Scientist: A methionine on one of the target's helices lies in the site, near a strand that pairs with our 78-residue minibinder. The target is a transcriptional regulator with an XRE-family HTH domain from Alphaproteobacteria, possibly just one domain of the protein.

Target sequence: MKPIQLKMARAAAGLGVRELAEKAGVTANTVTRIENGADAKQSTLDALRAVLEKDVIFLEDGATTPGGPGVRVRLASRSTIDTNEGQVIQYPEFLEGDGGPGSGG

Starting binder: GIIMVFLDKKTGNLVFVYRLKEGRTITVPVYEDAGPAEIDRAVDRNAAVMARKGMPLSKKEIREVKAFIKMLLRIINQ

Predicted complex (target, then binder):
């Protein structure tokens, strides 16, 4: 989990630094330091990820997407697709809703 | 709506994907350092693309997308 991914996920989950820290059982300073690039124990990173994964899916660089690191918001809509089309940007909703091949179907 | 954001390493853009009603989505790439005016132009341009495809955004939807991207980008850059 890269510092920018932590920032993206926290923003997407609608959490402030203090709120995330409280939910993860760490200090607000710990969250801030990690967002600024400081090293952290894997257990700390796992705690932060576990809180945020209730609201987001982490998209790792080179592991799931050709673009780069990111997050996807997980909402009540289970129809949100966590898809990966290789180097095509991960926008399955466009394929379903914008008149592309899926809408023809 | 549903929001996805990721870094497109080829362009350096942050790419925001916002879910609209009825399964429509709008995709808005902006540079990480984009100001509010640049965000407005990016949303308007991509809304125009949507409109050409027969999926126009309402004025309310456009305002919502702009506001969310500005808020998220501000938090990302704090």
């Amino acid at each position: 989990m890269k510092p920018i991914q932590l920032k993206m996920a926290r923003a997407a989950a609608g959490l402030g630094v203090r709120e995330l820290a409280e939910k993860a059982g760490v200090t607000a300073n710990t969250v801030t330091r990690i967002e600024n690039g400081a090293d952290a124990k894997q257990s700390t990173l796992d705690a932060l990820r576990a809180v945020l994964e209730k609201d987001v899916i982490f998209l790792e660089d080179g592991a799931t997407t050709p673009g780069g690191p990111g997050v996807r918001v997980r909402l009540a809509s289970r129809s949100t697709i966590d898809t990966n089309e290789g180097q095509v940007i991960q926008y399955p909703e466009f394929l379903e809703g914008d008149g592309g091949p899926g809408s023809g179907g | 709506g549903i929001i996805m954001v990721f870094l497109d390493k080829k362009t350096g853009n942050l790419v925001f994907v916002y879910r609209l009603k009825e399964g429509r989505t709008i995709t808005v790439p902006v540079y990480e350092d984009a100001g509010p005016a640049e965000i407005d132009r990016a949303v308007d341009r991509n809304a125009a693309v949507m409109a050409r495809k027969g999926m126009p955004l309402s004025k309310k939807e456009i305002r919502e997308v702009k506001a969310f991207i500005k808020m998220l980008l501000r938090i990302i850059n704090q």

How do they meet?

Colleague: That methionine is Met8, and binder Val5 and Ile76 rest against it. Binder Ile3 and Val5, in the first strand, form backbone hydrogen bonds with target Val73 and Val71, while the binder's second helix lays Leu72 and Ile75 against target Ala11. All structures and changes in binding here are computed predictions, with nothing measured.

Scientist: What does p.Leu72Phe do in that second helix?

Colleague: It is predicted to strengthen binding greatly, and this candidate becomes the current lead. Leucine reaches only target Ala11, whereas phenylalanine spans Met8, Ala11 and Ala12, so the broad ring probably covers this nonpolar patch better. As the binder resettles, its Ile2 meets target Val73, its Glu32 forms a salt bridge with target Lys7, and its Ile75 backbone hydrogen-bonds to target Arg10.

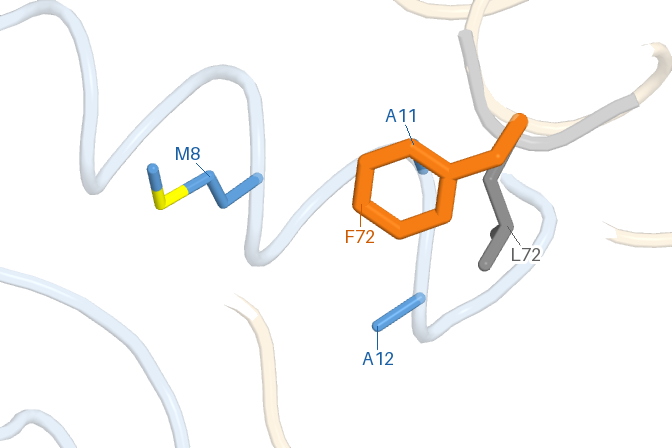
The substitution p.Leu72Phe, with the old side chain in gray laid onto the new pose, the new one in orange, and target Met8, Ala11 and Ala12 in blue. Here and below, any dashes link polar atoms that lie close in one sampled model; the text follows the consensus of the predictions, so the two can differ.

Scientist: And p.Lys9Ile, in the loop after the first strand?

Colleague: That is predicted to bind worse, so lysine stays. Binder Lys9 pairs with target Asp61 and lies along Gly68 and Pro69. Isoleucine has no charge for the salt bridge and only grazes that loop, which may explain the loss.

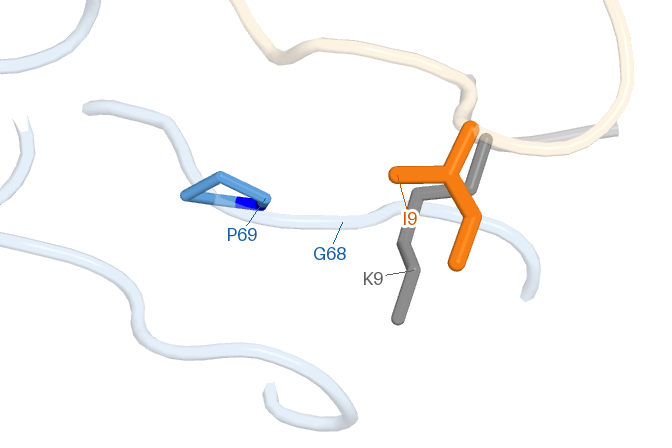
Old and new binders overlaid at p.Lys9Ile, beside target Gly68 and Pro69.

Scientist: How does p.Ile76Glu fare, near the end of the second helix?

Colleague: Predicted binding weakens sharply, and the current lead stands. In that lead, binder Ile76 leans on target Lys7, but glutamate finds no lasting partner. Although lysine is positive, this position seems to favor nonpolar contact, perhaps with its hydrocarbon stem.

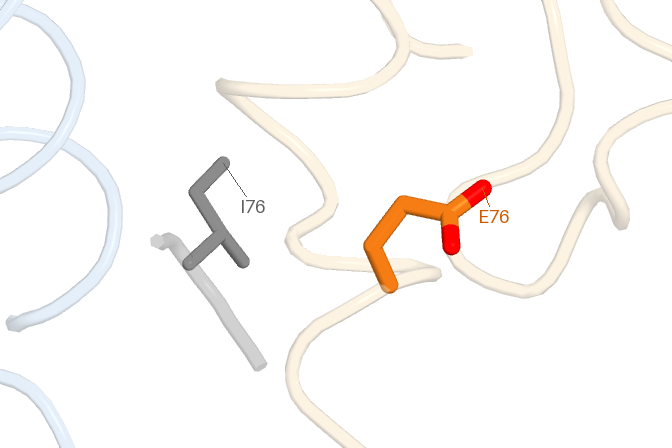
An overlay at p.Ile76Glu, with no target residue near enough to draw.

Scientist: What about p.Leu14Pro, in the second strand?

Colleague: This candidate is predicted to bind far worse and is dropped. Binder Leu14 touches target Ile4, and proline loses that contact. The binder's Val5, Glu32 and Ile75 also let go of target Met8, Lys7 and Arg10, respectively. Proline lacks an amide hydrogen and restricts the backbone, so it may distort the sheet.

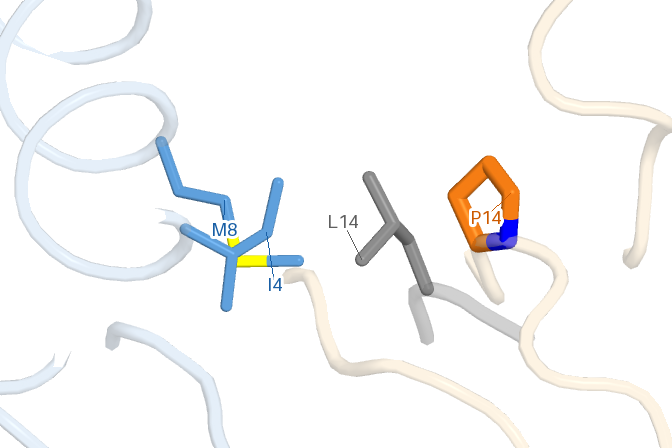
The site of p.Leu14Pro, with target Ile4 and Met8.

Scientist: What comes of p.Ile2Leu, at the start of the first strand?

Colleague: It is predicted to strengthen binding, and joins Phe72 in the current lead. Both side chains sit against target Val73, so the contacts alone don't explain the gain. Leucine branches farther from the backbone, which might let it settle more comfortably.

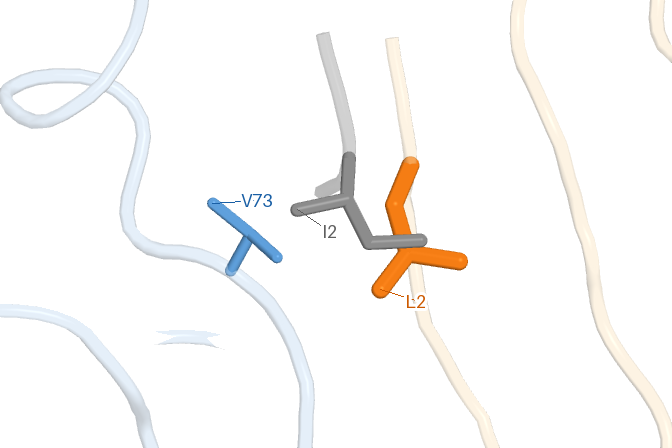
A close view of p.Ile2Leu and target Val73.

Scientist: Farther along that strand, p.Val5Trp?

Colleague: Much weaker binding is predicted, so valine remains. Binder Val5 nestles against target Met8 while its backbone pairs with Val71. With tryptophan, the binder cannot be placed reliably, leaving no new contacts to interpret. The large ring plausibly has too little room beside the paired strands.

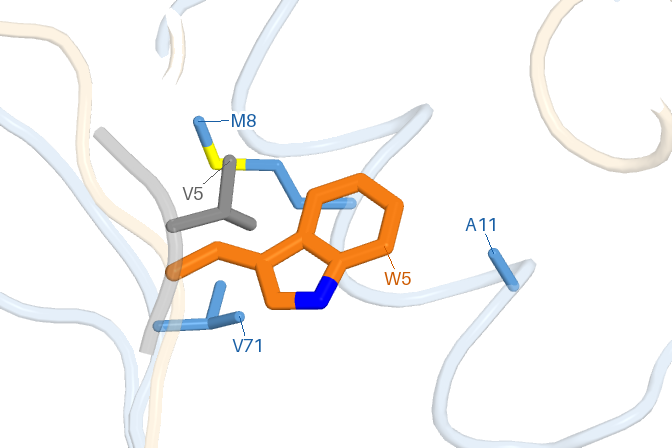
The substitution p.Val5Trp, with target Met8, Ala11 and Val71.

Scientist: Back in the second helix, what does p.Phe72Ile give?

Colleague: A candidate predicted to bind far worse, which is set aside. Isoleucine keeps target Ala11 but gives up Met8 and Ala12. Elsewhere, binder Leu14, Glu32 and Ile75 lose their links to target Ile4, Lys7 and Arg10. Being hydrophobic is apparently not enough at this position.

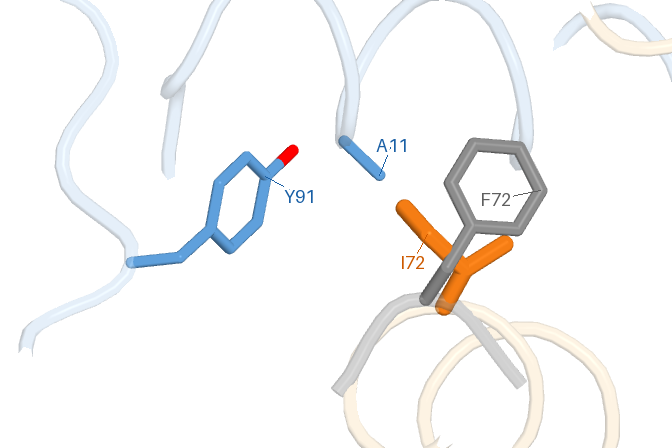
Superposed binders at p.Phe72Ile, with target Ala11 and Tyr91.

Scientist: How about p.Leu2Val?

Colleague: It is predicted to weaken binding, and leucine is kept. Valine still meets target Val73, as leucine does. Both valine and isoleucine branch at the beta carbon and both trail leucine, suggesting that shape or reach matters here.

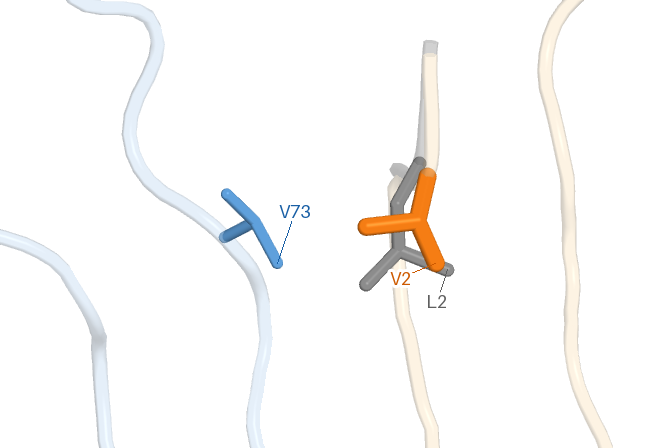
The substitution p.Leu2Val next to target Val73.

Scientist: And p.Phe72Leu, restoring the starting residue?

Colleague: Binding is predicted to be much weaker, so Phe72 stays. Contact again shrinks from target Met8, Ala11 and Ala12 to Ala11 alone. Leucine and isoleucine fall short in the same way, supporting the idea that the ring's breadth is what counts.

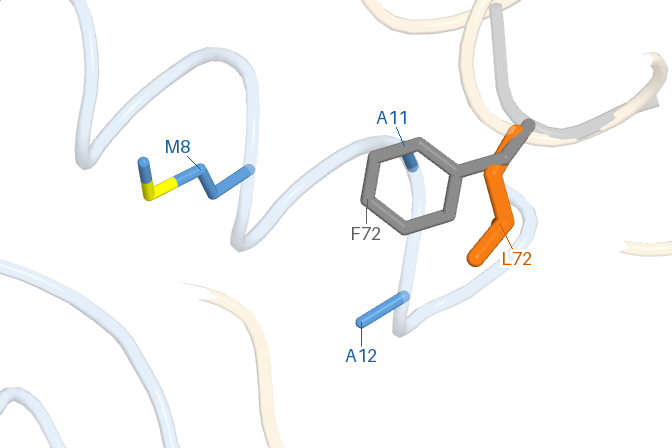
A view of p.Phe72Leu with target Met8, Ala11 and Ala12.

Scientist: What happens with p.Lys53Ala, in the first helix?

Colleague: Predicted binding is about the same, and the current lead is retained. Binder Lys53 has a salt bridge to target Glu96, while alanine makes no persistent contact. That pair seems to contribute little, as is common for charges exposed to water.

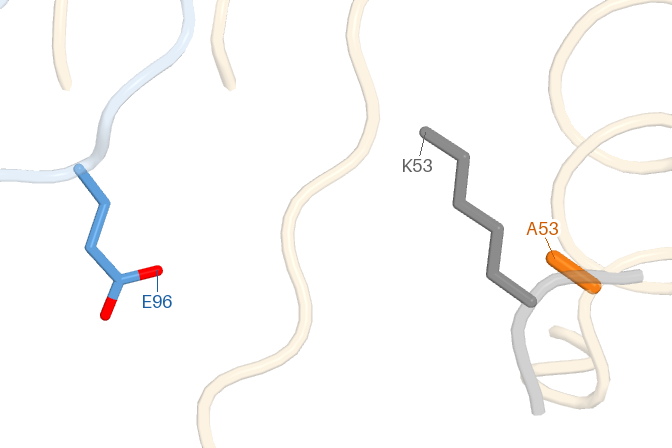
The site of p.Lys53Ala, with target Glu96.

Scientist: What about p.Glu32His, in a binder loop?

Colleague: It is predicted to bind worse and is not carried forward. The salt bridge from binder Glu32 to target Lys7 disappears, and histidine finds no stable replacement. Binder Leu14 also parts from target Ile4. A mostly neutral ring probably cannot stand in for the negative charge.

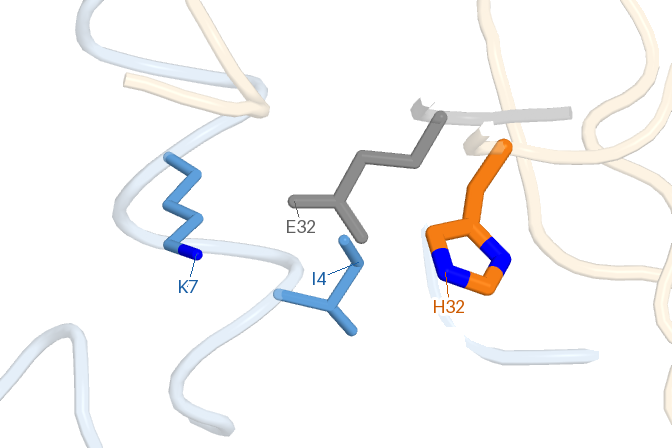
The substitution p.Glu32His near target Ile4 and Lys7.

Scientist: And p.Glu32Ile at the same spot?

Colleague: This too is predicted to weaken binding, leaving glutamate in place. Isoleucine merely brushes target Ile4, the bridge to Lys7 is gone, and binder Leu14 again loses its contact. Two unlike replacements point to the charge being useful in this lead.

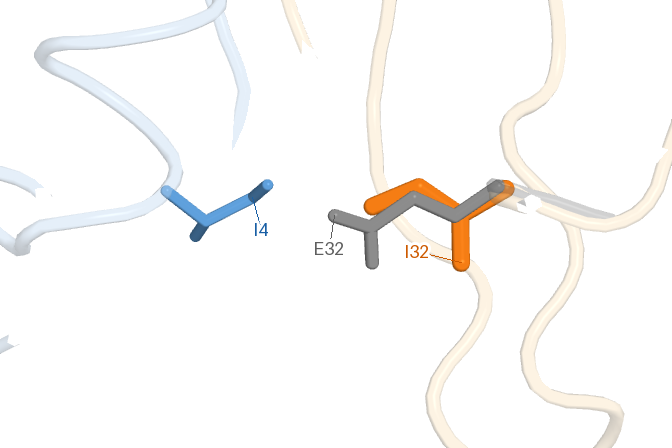
The two binders overlaid at p.Glu32Ile, beside target Ile4.

Scientist: How does p.Glu38Trp do, in the first helix?

Colleague: It is predicted to weaken binding greatly, and is discarded. Binder Glu38 has no regular partner on the target, whereas tryptophan touches Ser103 in the target's glycine-rich tail. The pose moves, but the contacts don't explain so large a loss.

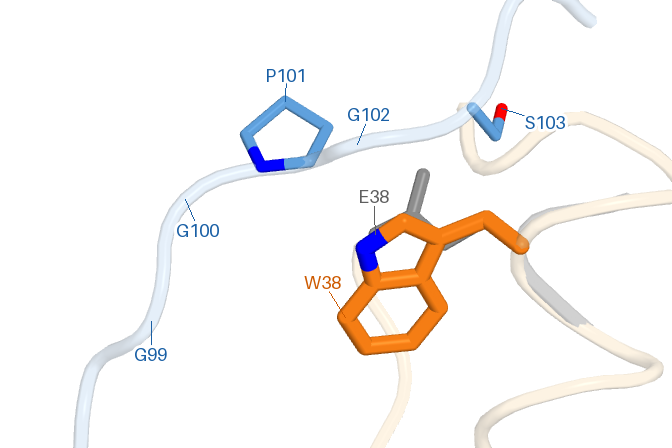
An overlay at p.Glu38Trp, with the target stretch from Gly99 to Ser103.

Scientist: What does p.Leu2Phe do?

Colleague: It leaves predicted binding essentially level, so leucine stays. Phenylalanine keeps target Val73 and adds Ala12 without evident benefit. Like leucine, it is unbranched at the beta carbon, which fits the apparent preference at this position.

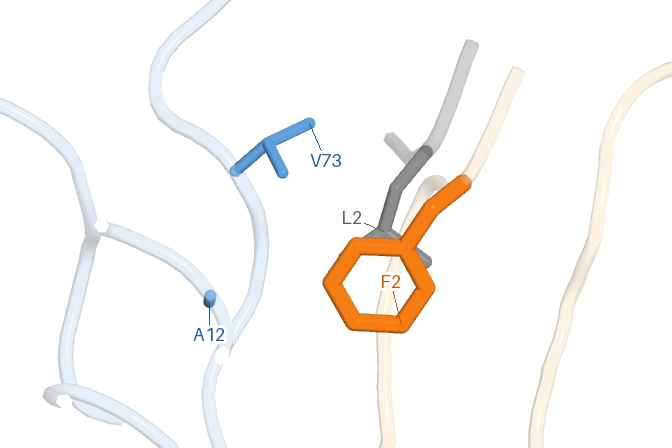
The substitution p.Leu2Phe with target Ala12 and Val73.

Scientist: And p.Asp8Lys, at the end of the first strand?

Colleague: That candidate is predicted to bind much worse, and aspartate remains. Binder Asp8 only skims target Pro66, while lysine hydrogen-bonds to the backbone of target Phe94. Along the strand, binder Leu2 trades target Val73 for Arg72 and Ile89, and binder Val5 and Phe6 lose target Met8 and Gly67. The longer, oppositely charged side chain may be unseating the strand.

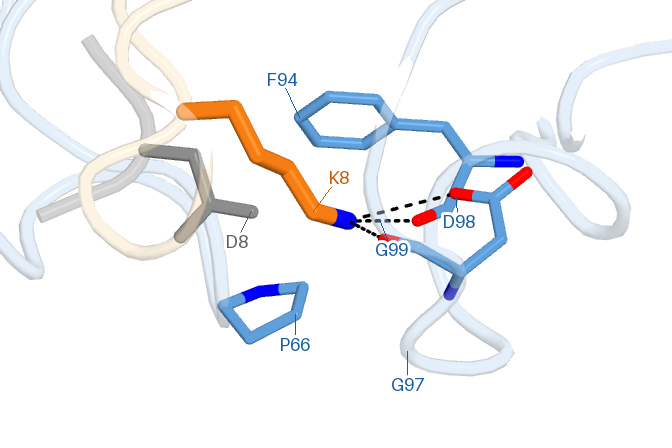
A view of p.Asp8Lys with target Pro66, Phe94, Gly97, Asp98 and Gly99.

Scientist: What about p.Ile76Phe, in the second helix?

Colleague: It is predicted to bind better and becomes the current lead. Where isoleucine meets only target Lys7, phenylalanine covers Ile4, Lys7 and Met8, and its backbone hydrogen-bonds to Arg10. Given the glutamate result, a broad nonpolar side chain seems to suit this helix face. In the adjusted pose, binder Leu7 replaces Leu14 against target Ile4, and binder Gln78 hydrogen-bonds to the backbone of target Val17. The bridge from binder Glu32 to target Lys7 is lost, so it appears dispensable in this arrangement.

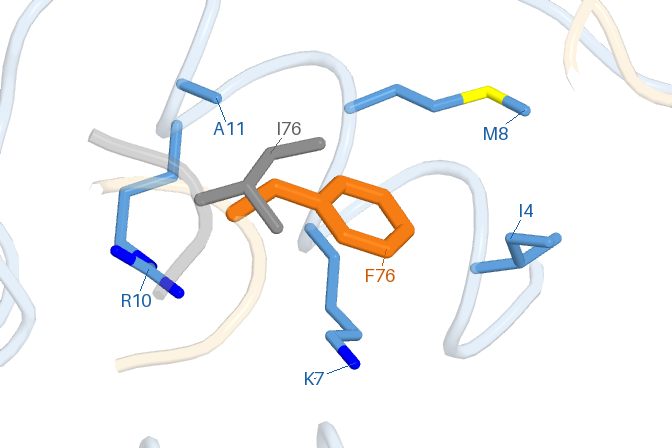
The substitution p.Ile76Phe among target Ile4, Lys7, Met8, Arg10 and Ala11.

Scientist: How does p.Lys9Ile behave on this lead?

Colleague: Predicted binding hardly changes, and lysine is kept. Isoleucine holds on to target Gly68 but loses Pro69 and the salt bridge to Asp61. The same substitution is costly on the earlier lead, so the bridge's value seems to depend on context. Perhaps binder Phe76 makes the loop less important.

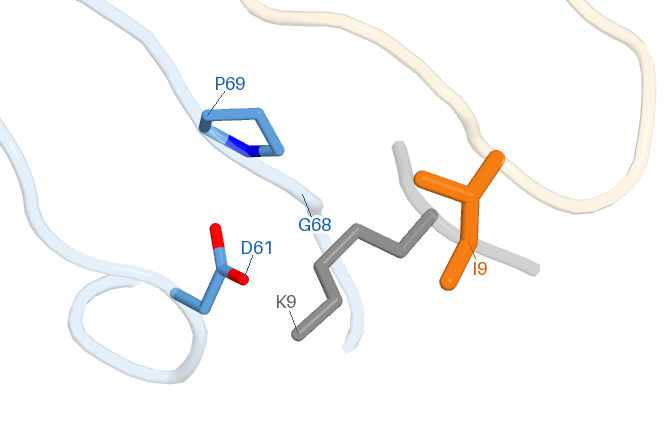
The site of p.Lys9Ile, with target Asp61, Gly68 and Pro69.

Scientist: And p.Arg45Thr, in the first helix?

Colleague: The candidate is predicted to bind about as well, and is not adopted. Neither arginine nor threonine keeps in touch with the target, consistent with a position outside the interface.

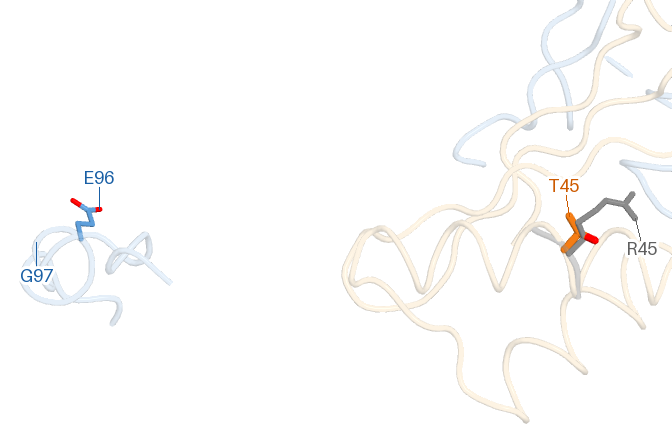
The substitution p.Arg45Thr, with target Glu96 and Gly97.

Scientist: What comes of p.Phe6Tyr, in the first strand?

Colleague: No real change in binding is predicted, so phenylalanine stays. Binder Phe6 lightly brushes target Met8, Thr64 and the stretch from Pro66 to Gly70, while tyrosine settles against Gly67. The added hydroxyl seems tolerated without offering anything.

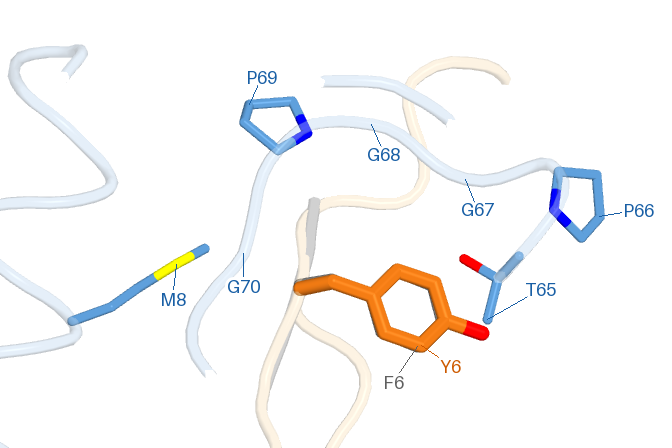
A view of p.Phe6Tyr with target Met8 and the stretch from Thr65 to Gly70.

Scientist: Which candidate is best overall?

Colleague: The one carrying p.Ile2Leu + p.Leu72Phe + p.Ile76Phe. It is predicted to bind far better than the starting design, and its interface is modelled with confidence.

Final binder: GLIMVFLDKKTGNLVFVYRLKEGRTITVPVYEDAGPAEIDRAVDRNAAVMARKGMPLSKKEIREVKAFIKMFLRIFNQ

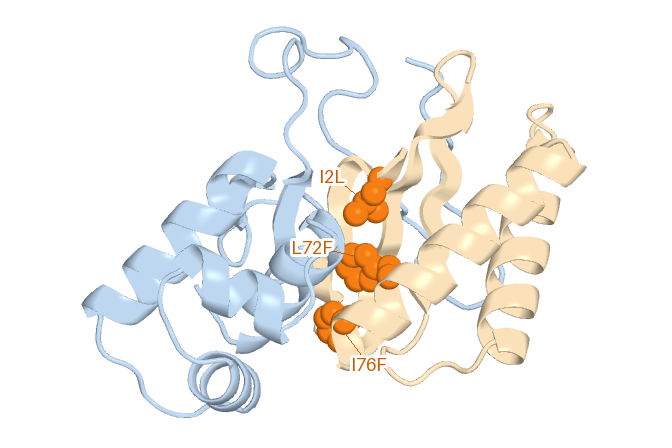
The whole final complex, with the target in pale blue, the binder in pale orange and side chains that differ from the start as orange spheres.

Scientist: So what does this target want from a binder?

Colleague: The predictions favor aromatic rings at binder positions 72 and 76, covering the target helix around Met8 and Ala11. They also favor a first strand paired with target Val71 and Val73, with a compact valine at binder position 5 and leucine or phenylalanine at position 2. Salt bridges from binder Lys9 and Glu32 appear to help in some settings, while the substitutions at positions 6, 45 and 53 make little difference.

On the binder, the predictions disfavor leucine or isoleucine at 72, a negative charge at 76, beta-branching at 2, tryptophan at 5 or 38, proline at 14 and lysine at 8. A new contact alone is no guarantee: the best modelled binding comes from covering the target's nonpolar helix face while keeping the paired strand seated.